# Designing a nanobody against a thioredoxin-dependent peroxiredoxin

Target, a thioredoxin-dependent peroxiredoxin from leotiomyceta: MEAVAGDDTSGVGNKTGDAVDLAGFGGEVETHDGKKVTLKQLVEESEAGVVLFTYPKASTPGCTTQACLFRDGYTSLTTTGLSIYGLSSDSPKANTTFATKQKLSYTLLCDPSSTLIKAIGMQKTPKGTKRGVFVIGKDGKVLAAEAGGPQATVDIVKGVVDGMAGGKGAAGVDAAEGKKEAEVAGEVADTAATLDKTDE

Starting nanobody, numbered sequentially along its chain: QVQLQESGGGLVQPGGSLRLSCAASGDISSIRAMGWYRQSPGKQRELVATILRSGFTHHVYSVKGRFTISRENAKNAWYLQMNSLKPEDTGVYYCHAYLSGYRESWGQGTQVTVSS

This is the structural model for those sequences.
Amino acid sequence: MEAVAGDDTSGVGNKTGDAVDLAGFGGEVETHDGKKVTLKQLVEESEAGVVLFTYPKASTPGCTTQACLFRDGYTSLTTTGLSIYGLSSDSPKANTTFATKQKLSYTLLCDPSSTLIKAIGMQKTPKGTKRGVFVIGKDGKVLAAEAGGPQATVDIVKGVVDGMAGGKGAAGVDAAEGKKEAEVAGEVADTAATLDKTDE
Amino acid sequence: QVQLQESGGGLVQPGGSLRLSCAASGDISSIRAMGWYRQSPGKQRELVATILRSGFTHHVYSVKGRFTISRENAKNAWYLQMNSLKPEDTGVYYCHAYLSGYRESWGQGTQVTVSS
């Protein structure tokens, strides 16, 4: 698996804005219910892209907080077609226990060899998995890649989703594209309600 | 505002089927996603399935293959077809709309009881 050539800082799949060749990227991992998958397959199955949130160890308090935040916000975080997965080096058994106990609405990916974890820049030195989030669009562009605490990882995805829906995220996570005019118009109409919202 | 009204709940034996309906009224164009949630007594409300404006669906693992979310645009109605029902599916089922502007709307709930 060599799409990500080690620790090169030239942007080969682990930084916001990178373009990823998904063929072979991150290797093969296993869903918590025992299916072998690749990031390429998950992106292909998604409507608009994939969110991978990473955590050091299943069923610990911080990881539980993070997973539950993604569970509780699942609908809002996926309205633009992103599909959410958890990712850790835990076994399928450990991740199944975690998902079942916390009634998670999404699949956990098991990467005991850390091939995908390393490829997306979330491996700790010398050992372990960072808590973070990696978001990749259908076209292979990295929309976000950040380490952070449980709430921070969710907030990053919210920012990506806002940009996809309103065009602002295209400017915030990617160079301004033709999205700014069409998506801004749609988002302005949507935000006219001014509910519990953000900045207006 | 969007108002949601569920129907179709009831008592059914294990292995049976029910179809829940959710009728929406009001500002329908503001709906970005619809979902079904369920809540057992003393437990947290949990997601069951979602359907996006695009038609893309997601079903949680515990119901995948047994439940199907769908919509009927002409009637502003959404459905949850529930097959092969199990006692653990028992709960109050809520229709949920995620709206533009980070707003949400919930129905009042409909009881589903699966017991022999």

All structures and binding effects here are predicted by computation, not measured in a laboratory.

## Design 1: H58→Y

Q: If the binder carried H58→Y, would its predicted binding strengthen?

A: No, it would weaken greatly against the template, the best design so far. In CDR2, H58 rests against target Y74 and hydrogen-bonds to it and to the backbone of target S105. The tyrosine variant has no reliable placement, probably because it cannot reproduce histidine's bonding geometry.

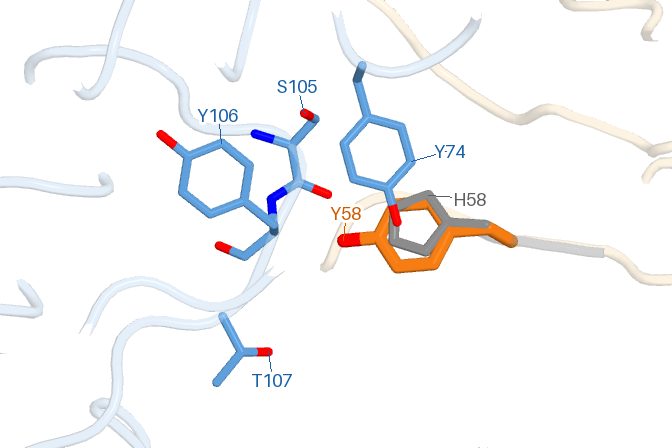
H58→Y on the earlier pose, with the old side chain gray, the new one orange and target Y74, S105, Y106 and T107 blue. Each close-up shows one of several predicted models, with close polar atoms joined by dashes; the text goes by what most predictions agree on, which may be fewer bonds.

## Design 2: G101→K

Q: How does G101→K compare with the template in predicted affinity?

A: It falls far short. G101, in CDR3, has no lasting target contact, and with lysine the binder finds no dependable position. The contacts do not explain why.

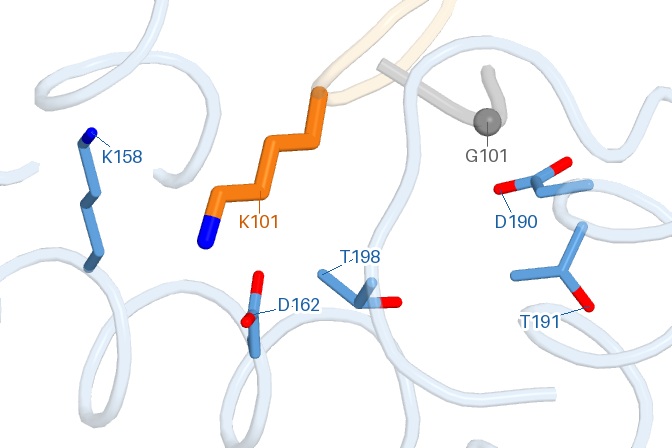
G101→K on the earlier pose, with target K158, D162, D190, T191 and T198.

## Design 3: R32→L

Q: Is the R32→L variant predicted to be a stronger binder?

A: Yes, stronger, and it becomes the template. In CDR1, R32 grazes target T79 and A165. Leucine brushes only T79, and the binder shifts. Such faint contacts explain little, though a shorter, uncharged side chain may let it settle more comfortably.

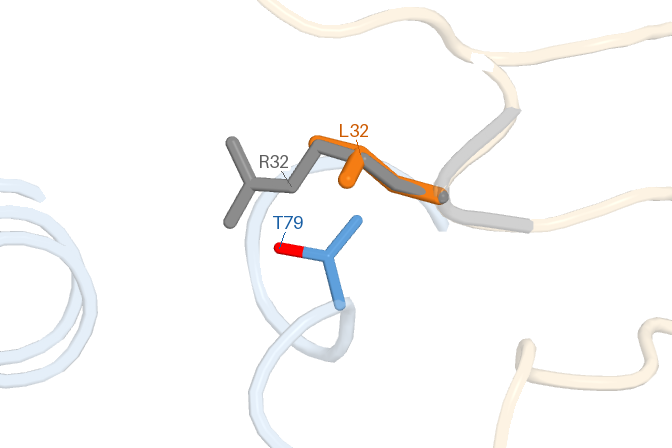
R32→L beside target T79, with the old binder laid onto the new pose.

## Design 4: F56→W

Q: Does F56→W outperform the template in modelled binding?

A: No, it underperforms badly. The CDR2 residue F56 lies against target E45, S46 and E47. Tryptophan leaves the docking uncertain, suggesting that its double ring fits this surface poorly.

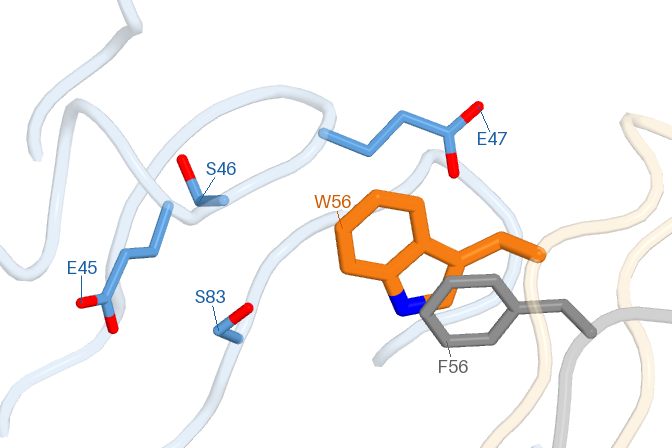
F56→W with target E45, S46, E47 and S83.

## Design 5: G101→K

Q: If the template, now with L32, carried G101→K, would predicted binding strengthen?

A: Yes, it would, and the edit is kept. Where glycine had no steady partner, the positive lysine forms a salt bridge with D162 on a target helix, while binder Y102 loses its hydrogen bond to that aspartate. Only position 32 differs from design 2, so the benefit appears to depend on it, perhaps through the shifted pose.

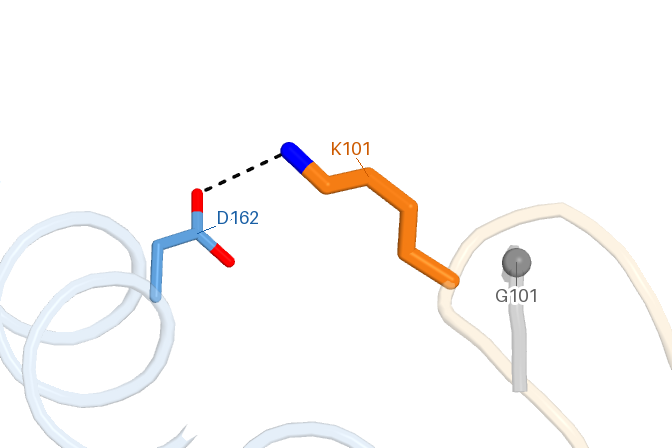
G101→K beside target D162, with the old binder laid onto the new pose.

## Design 6: F56→W

Q: With K101 in place, how does F56→W compare with the template in predicted affinity?

A: It falls well below it. F56 here leans on target S46 and E47, and tryptophan again yields no trustworthy arrangement. The repeat suggests that the difficulty is local to position 56.

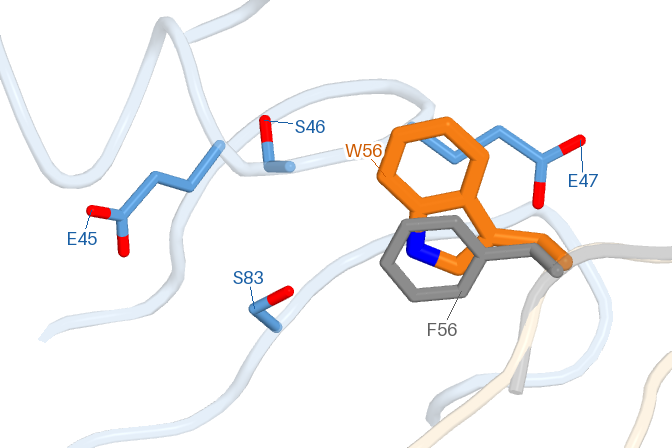
F56→W with target E45, S46, E47 and S83.

## Design 7: T50→D

Q: Is T50→D expected to give a stronger binder?

A: No, a much weaker one. T50, in CDR2, just reaches target T75. Aspartate skims target Y74, T75 and T78 as the binder moves. A charged group probably loses contact with water beside this neutral helix and gains little in return.

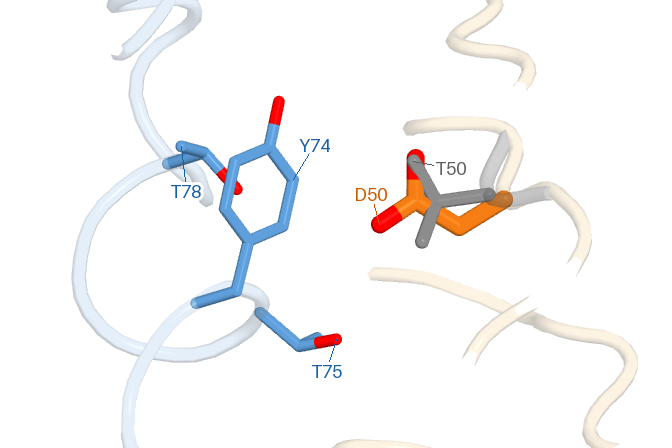
T50→D near target Y74, T75 and T78, with the old binder laid onto the new pose.

## Design 8: Y98→F

Q: Does Y98→F outperform the template in computed binding?

A: No, they perform alike, and Y98 stays. Both rings at this CDR3 position sit against target T75, S76 and T79, so the tyrosine hydroxyl seems to contribute little.

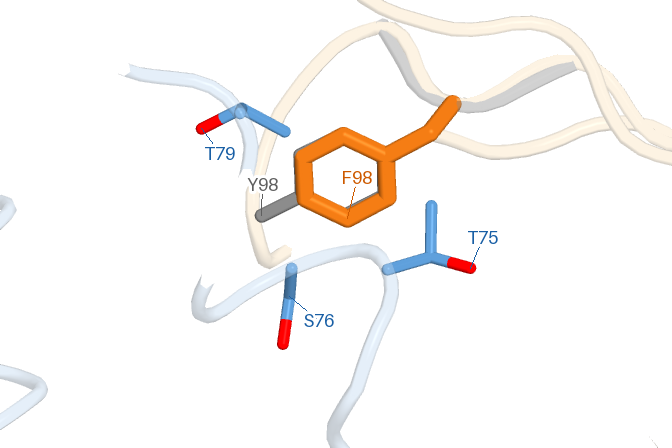
Y98→F against target T75, S76 and T79, with the old binder laid onto the new pose.

## Design 9: L52→R

Q: If the binder carried L52→R, would its modelled binding strengthen?

A: No, it would weaken sharply. L52, in CDR2, nestles against the target loop residue T79. Arginine contacts target T79 and G81, forms a salt bridge with E47 and hydrogen-bonds to the T78 backbone. But the binder shifts, and these bonds may not repay the cost of accommodating a long, charged side chain.

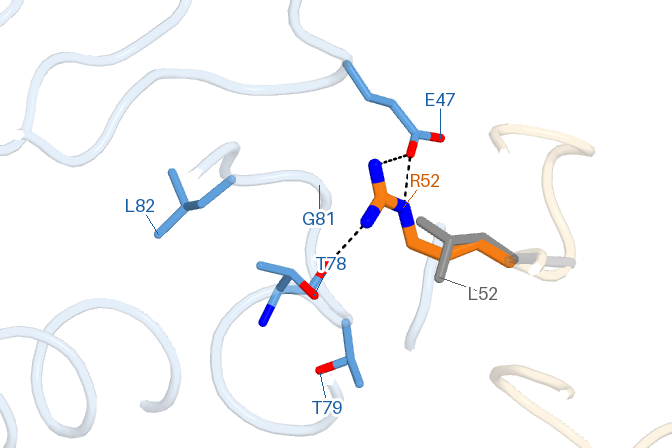
L52→R near target E47, T78, T79, G81 and L82, with the old binder laid onto the new pose.

## Design 10: H58→F

Q: How does H58→F compare with the template in expected affinity?

A: It falls far behind. No clear binding position emerges, and phenylalanine cannot make histidine's hydrogen bonds to target Y74 and the S105 backbone. Taken with the tyrosine result, this suggests that an aromatic ring alone is insufficient.

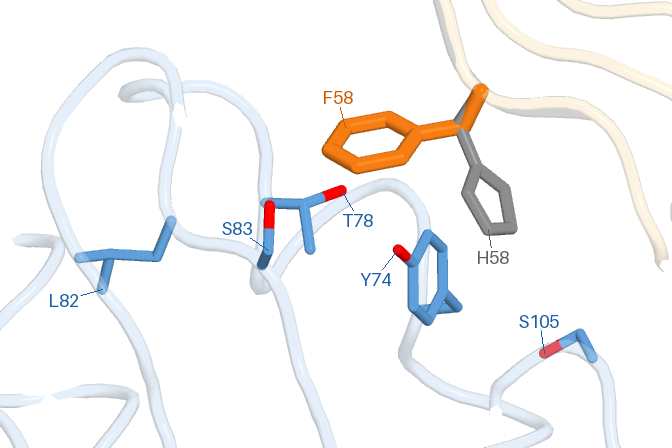
H58→F on the earlier pose, with target Y74, T78, L82, S83 and S105.

## Design 11: S54→H

Q: Is the S54→H variant a stronger binder in the predictions?

A: No, it is far weaker. The small CDR2 residue S54 hydrogen-bonds to target E47. With histidine the complex is poorly defined, possibly because the ring crowds this spot.

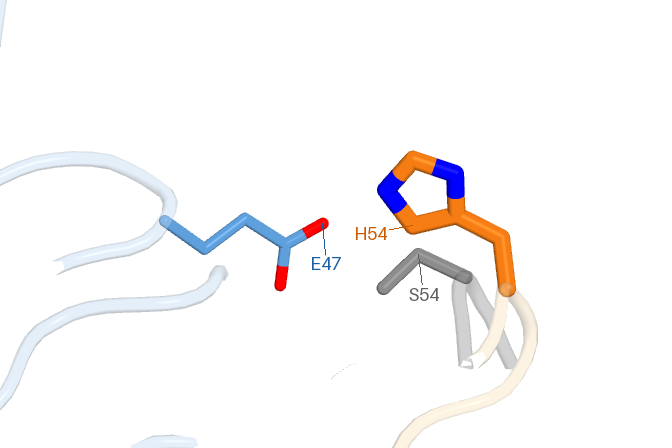
S54→H on the earlier pose, with target E47.

## Design 12: L52→T

Q: Does L52→T outperform the template in predicted binding?

A: No, it underperforms by a wide margin. Threonine gives up leucine's contact with target T79 and hydrogen-bonds to target E47 in a shifted pose. As with arginine, a polar bond to E47 seems a poor substitute for a nonpolar fit.

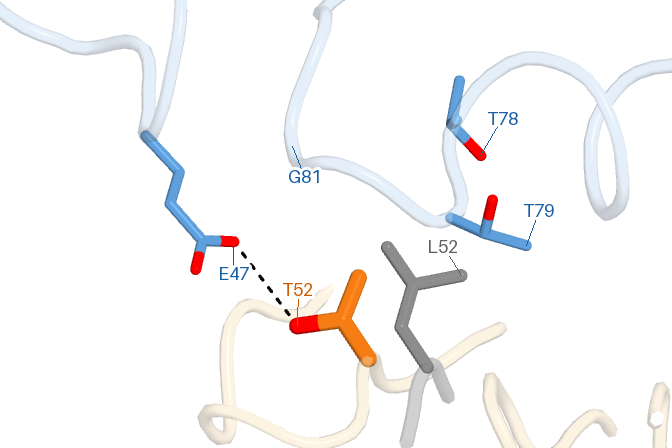
L52→T with target E47, T78, T79 and G81.

## Design 13: L52→H

Q: If the binder carried L52→H, would its computed binding strengthen?

A: No, it would drop steeply. Leucine sits against target T79, whereas histidine leaves the binder without a convincing placement. A flat, polar ring is probably ill suited to the threonine's methyl-bearing surface.

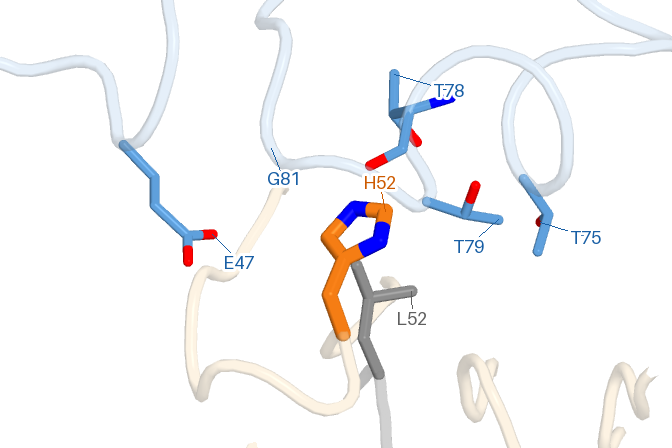
L52→H with target E47, T75, T78, T79 and G81.

## Design 14: F56→L

Q: How does F56→L compare with the template in modelled affinity?

A: It falls far short. Without the phenyl ring against target S46 and E47, the docking becomes unreliable. Since both the smaller leucine and the larger tryptophan fare poorly, phenylalanine's particular size and shape appear to matter.

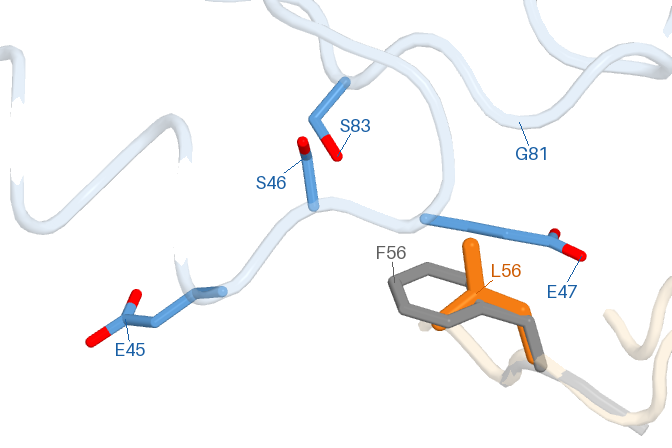
F56→L on the earlier pose, with target E45, S46, E47, G81 and S83.

## Design 15: T50→E

Q: Is T50→E predicted to give a stronger binder?

A: No, a weaker one. Where threonine only brushes target T75, glutamate presses against target Y74 and hydrogen-bonds to T75 and T78, and the binder moves. These bonds may explain why the setback is smaller than with aspartate, but negative charge still seems unwelcome.

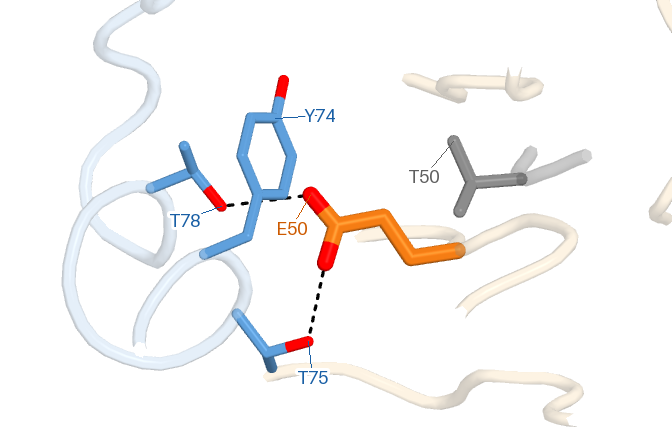
T50→E with target Y74, T75 and T78.

## Design 16: L52→I

Q: Does L52→I outperform the template in expected binding?

A: Yes, it does, and it becomes the template. Isoleucine keeps leucine's contact with target T79 but branches closer to the backbone. The pose shifts: binder T50 now sits against target T75, while binder Y98 loses its contact with T75 and binder S54 its hydrogen bond to target E47. The gain may come from a better overall fit, and the S54 bond appears dispensable.

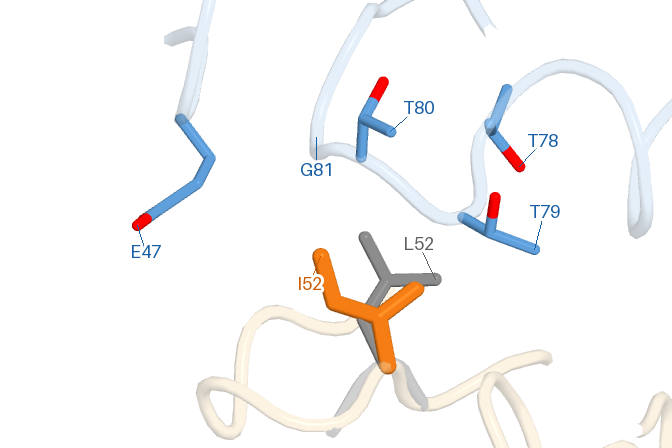
L52→I near target E47, T78, T79, T80 and G81, with the old binder laid onto the new pose.

## Design 17: I52→F

Q: If the binder carried I52→F, would its predicted binding strengthen?

A: No, it would weaken greatly. Isoleucine fits against target T79, but phenylalanine gives no dependable complex. Being hydrophobic seems insufficient here, as the ring is probably too bulky or too rigid.

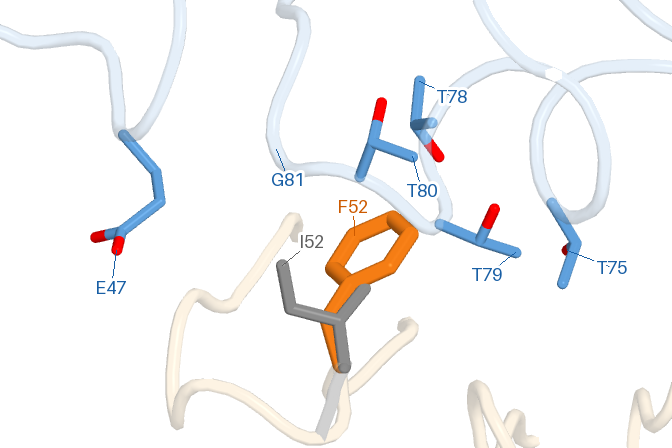
I52→F on the earlier pose, with target E47, T75, T78, T79, T80 and G81.

## The resulting nanobody

Design 16 is the best overall, carrying R32→L, G101→K and L52→I. It is predicted to bind far better than the starting nanobody, and its interface is modelled with confidence.

Final sequence: QVQLQESGGGLVQPGGSLRLSCAASGDISSILAMGWYRQSPGKQRELVATIIRSGFTHHVYSVKGRFTISRENAKNAWYLQMNSLKPEDTGVYYCHAYLSKYRESWGQGTQVTVSS

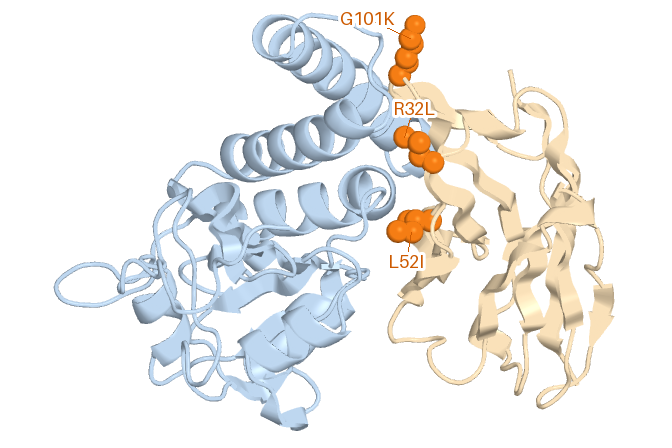
The final complex, with the target pale blue, the binder pale orange and the side chains that differ from the start as orange spheres.

## What this target wants from a binder

The predictions favor close, uncharged contact with the target's Y74–T79 stretch. Binder L32, I52 and Y98 gather around T79, while T50 and H96 rest against T75. Position 52 needs a medium-sized, branched hydrocarbon, with isoleucine ahead of leucine. Leucine is preferred to arginine at 32, and either tyrosine or phenylalanine serves at 98.

They also favor keeping binder H58 for its hydrogen bonds to target Y74 and the S105 backbone, F56 against target S46 and E47, and the small serine at 54. The binder's framework adds contacts that no edit tests: Y37 with target T75, L47 with Y74 and S105, V60 with S105, and Y61 with D33. Binder K43 remains near the like-charged target K103.

Lysine at binder position 101 helps only once L32 is present. Its salt bridge is not among the final model's contacts, where binder Y102 again hydrogen-bonds to target D162, so that bridge is an uncertain anchor.

The predictions argue against acidic residues at binder position 50, polar or aromatic ones at 52, histidine at 54, tryptophan or leucine at 56, and tyrosine or phenylalanine at 58. Added hydrogen bonds and salt bridges do not by themselves improve predicted binding, and on this surface shape appears to count for more.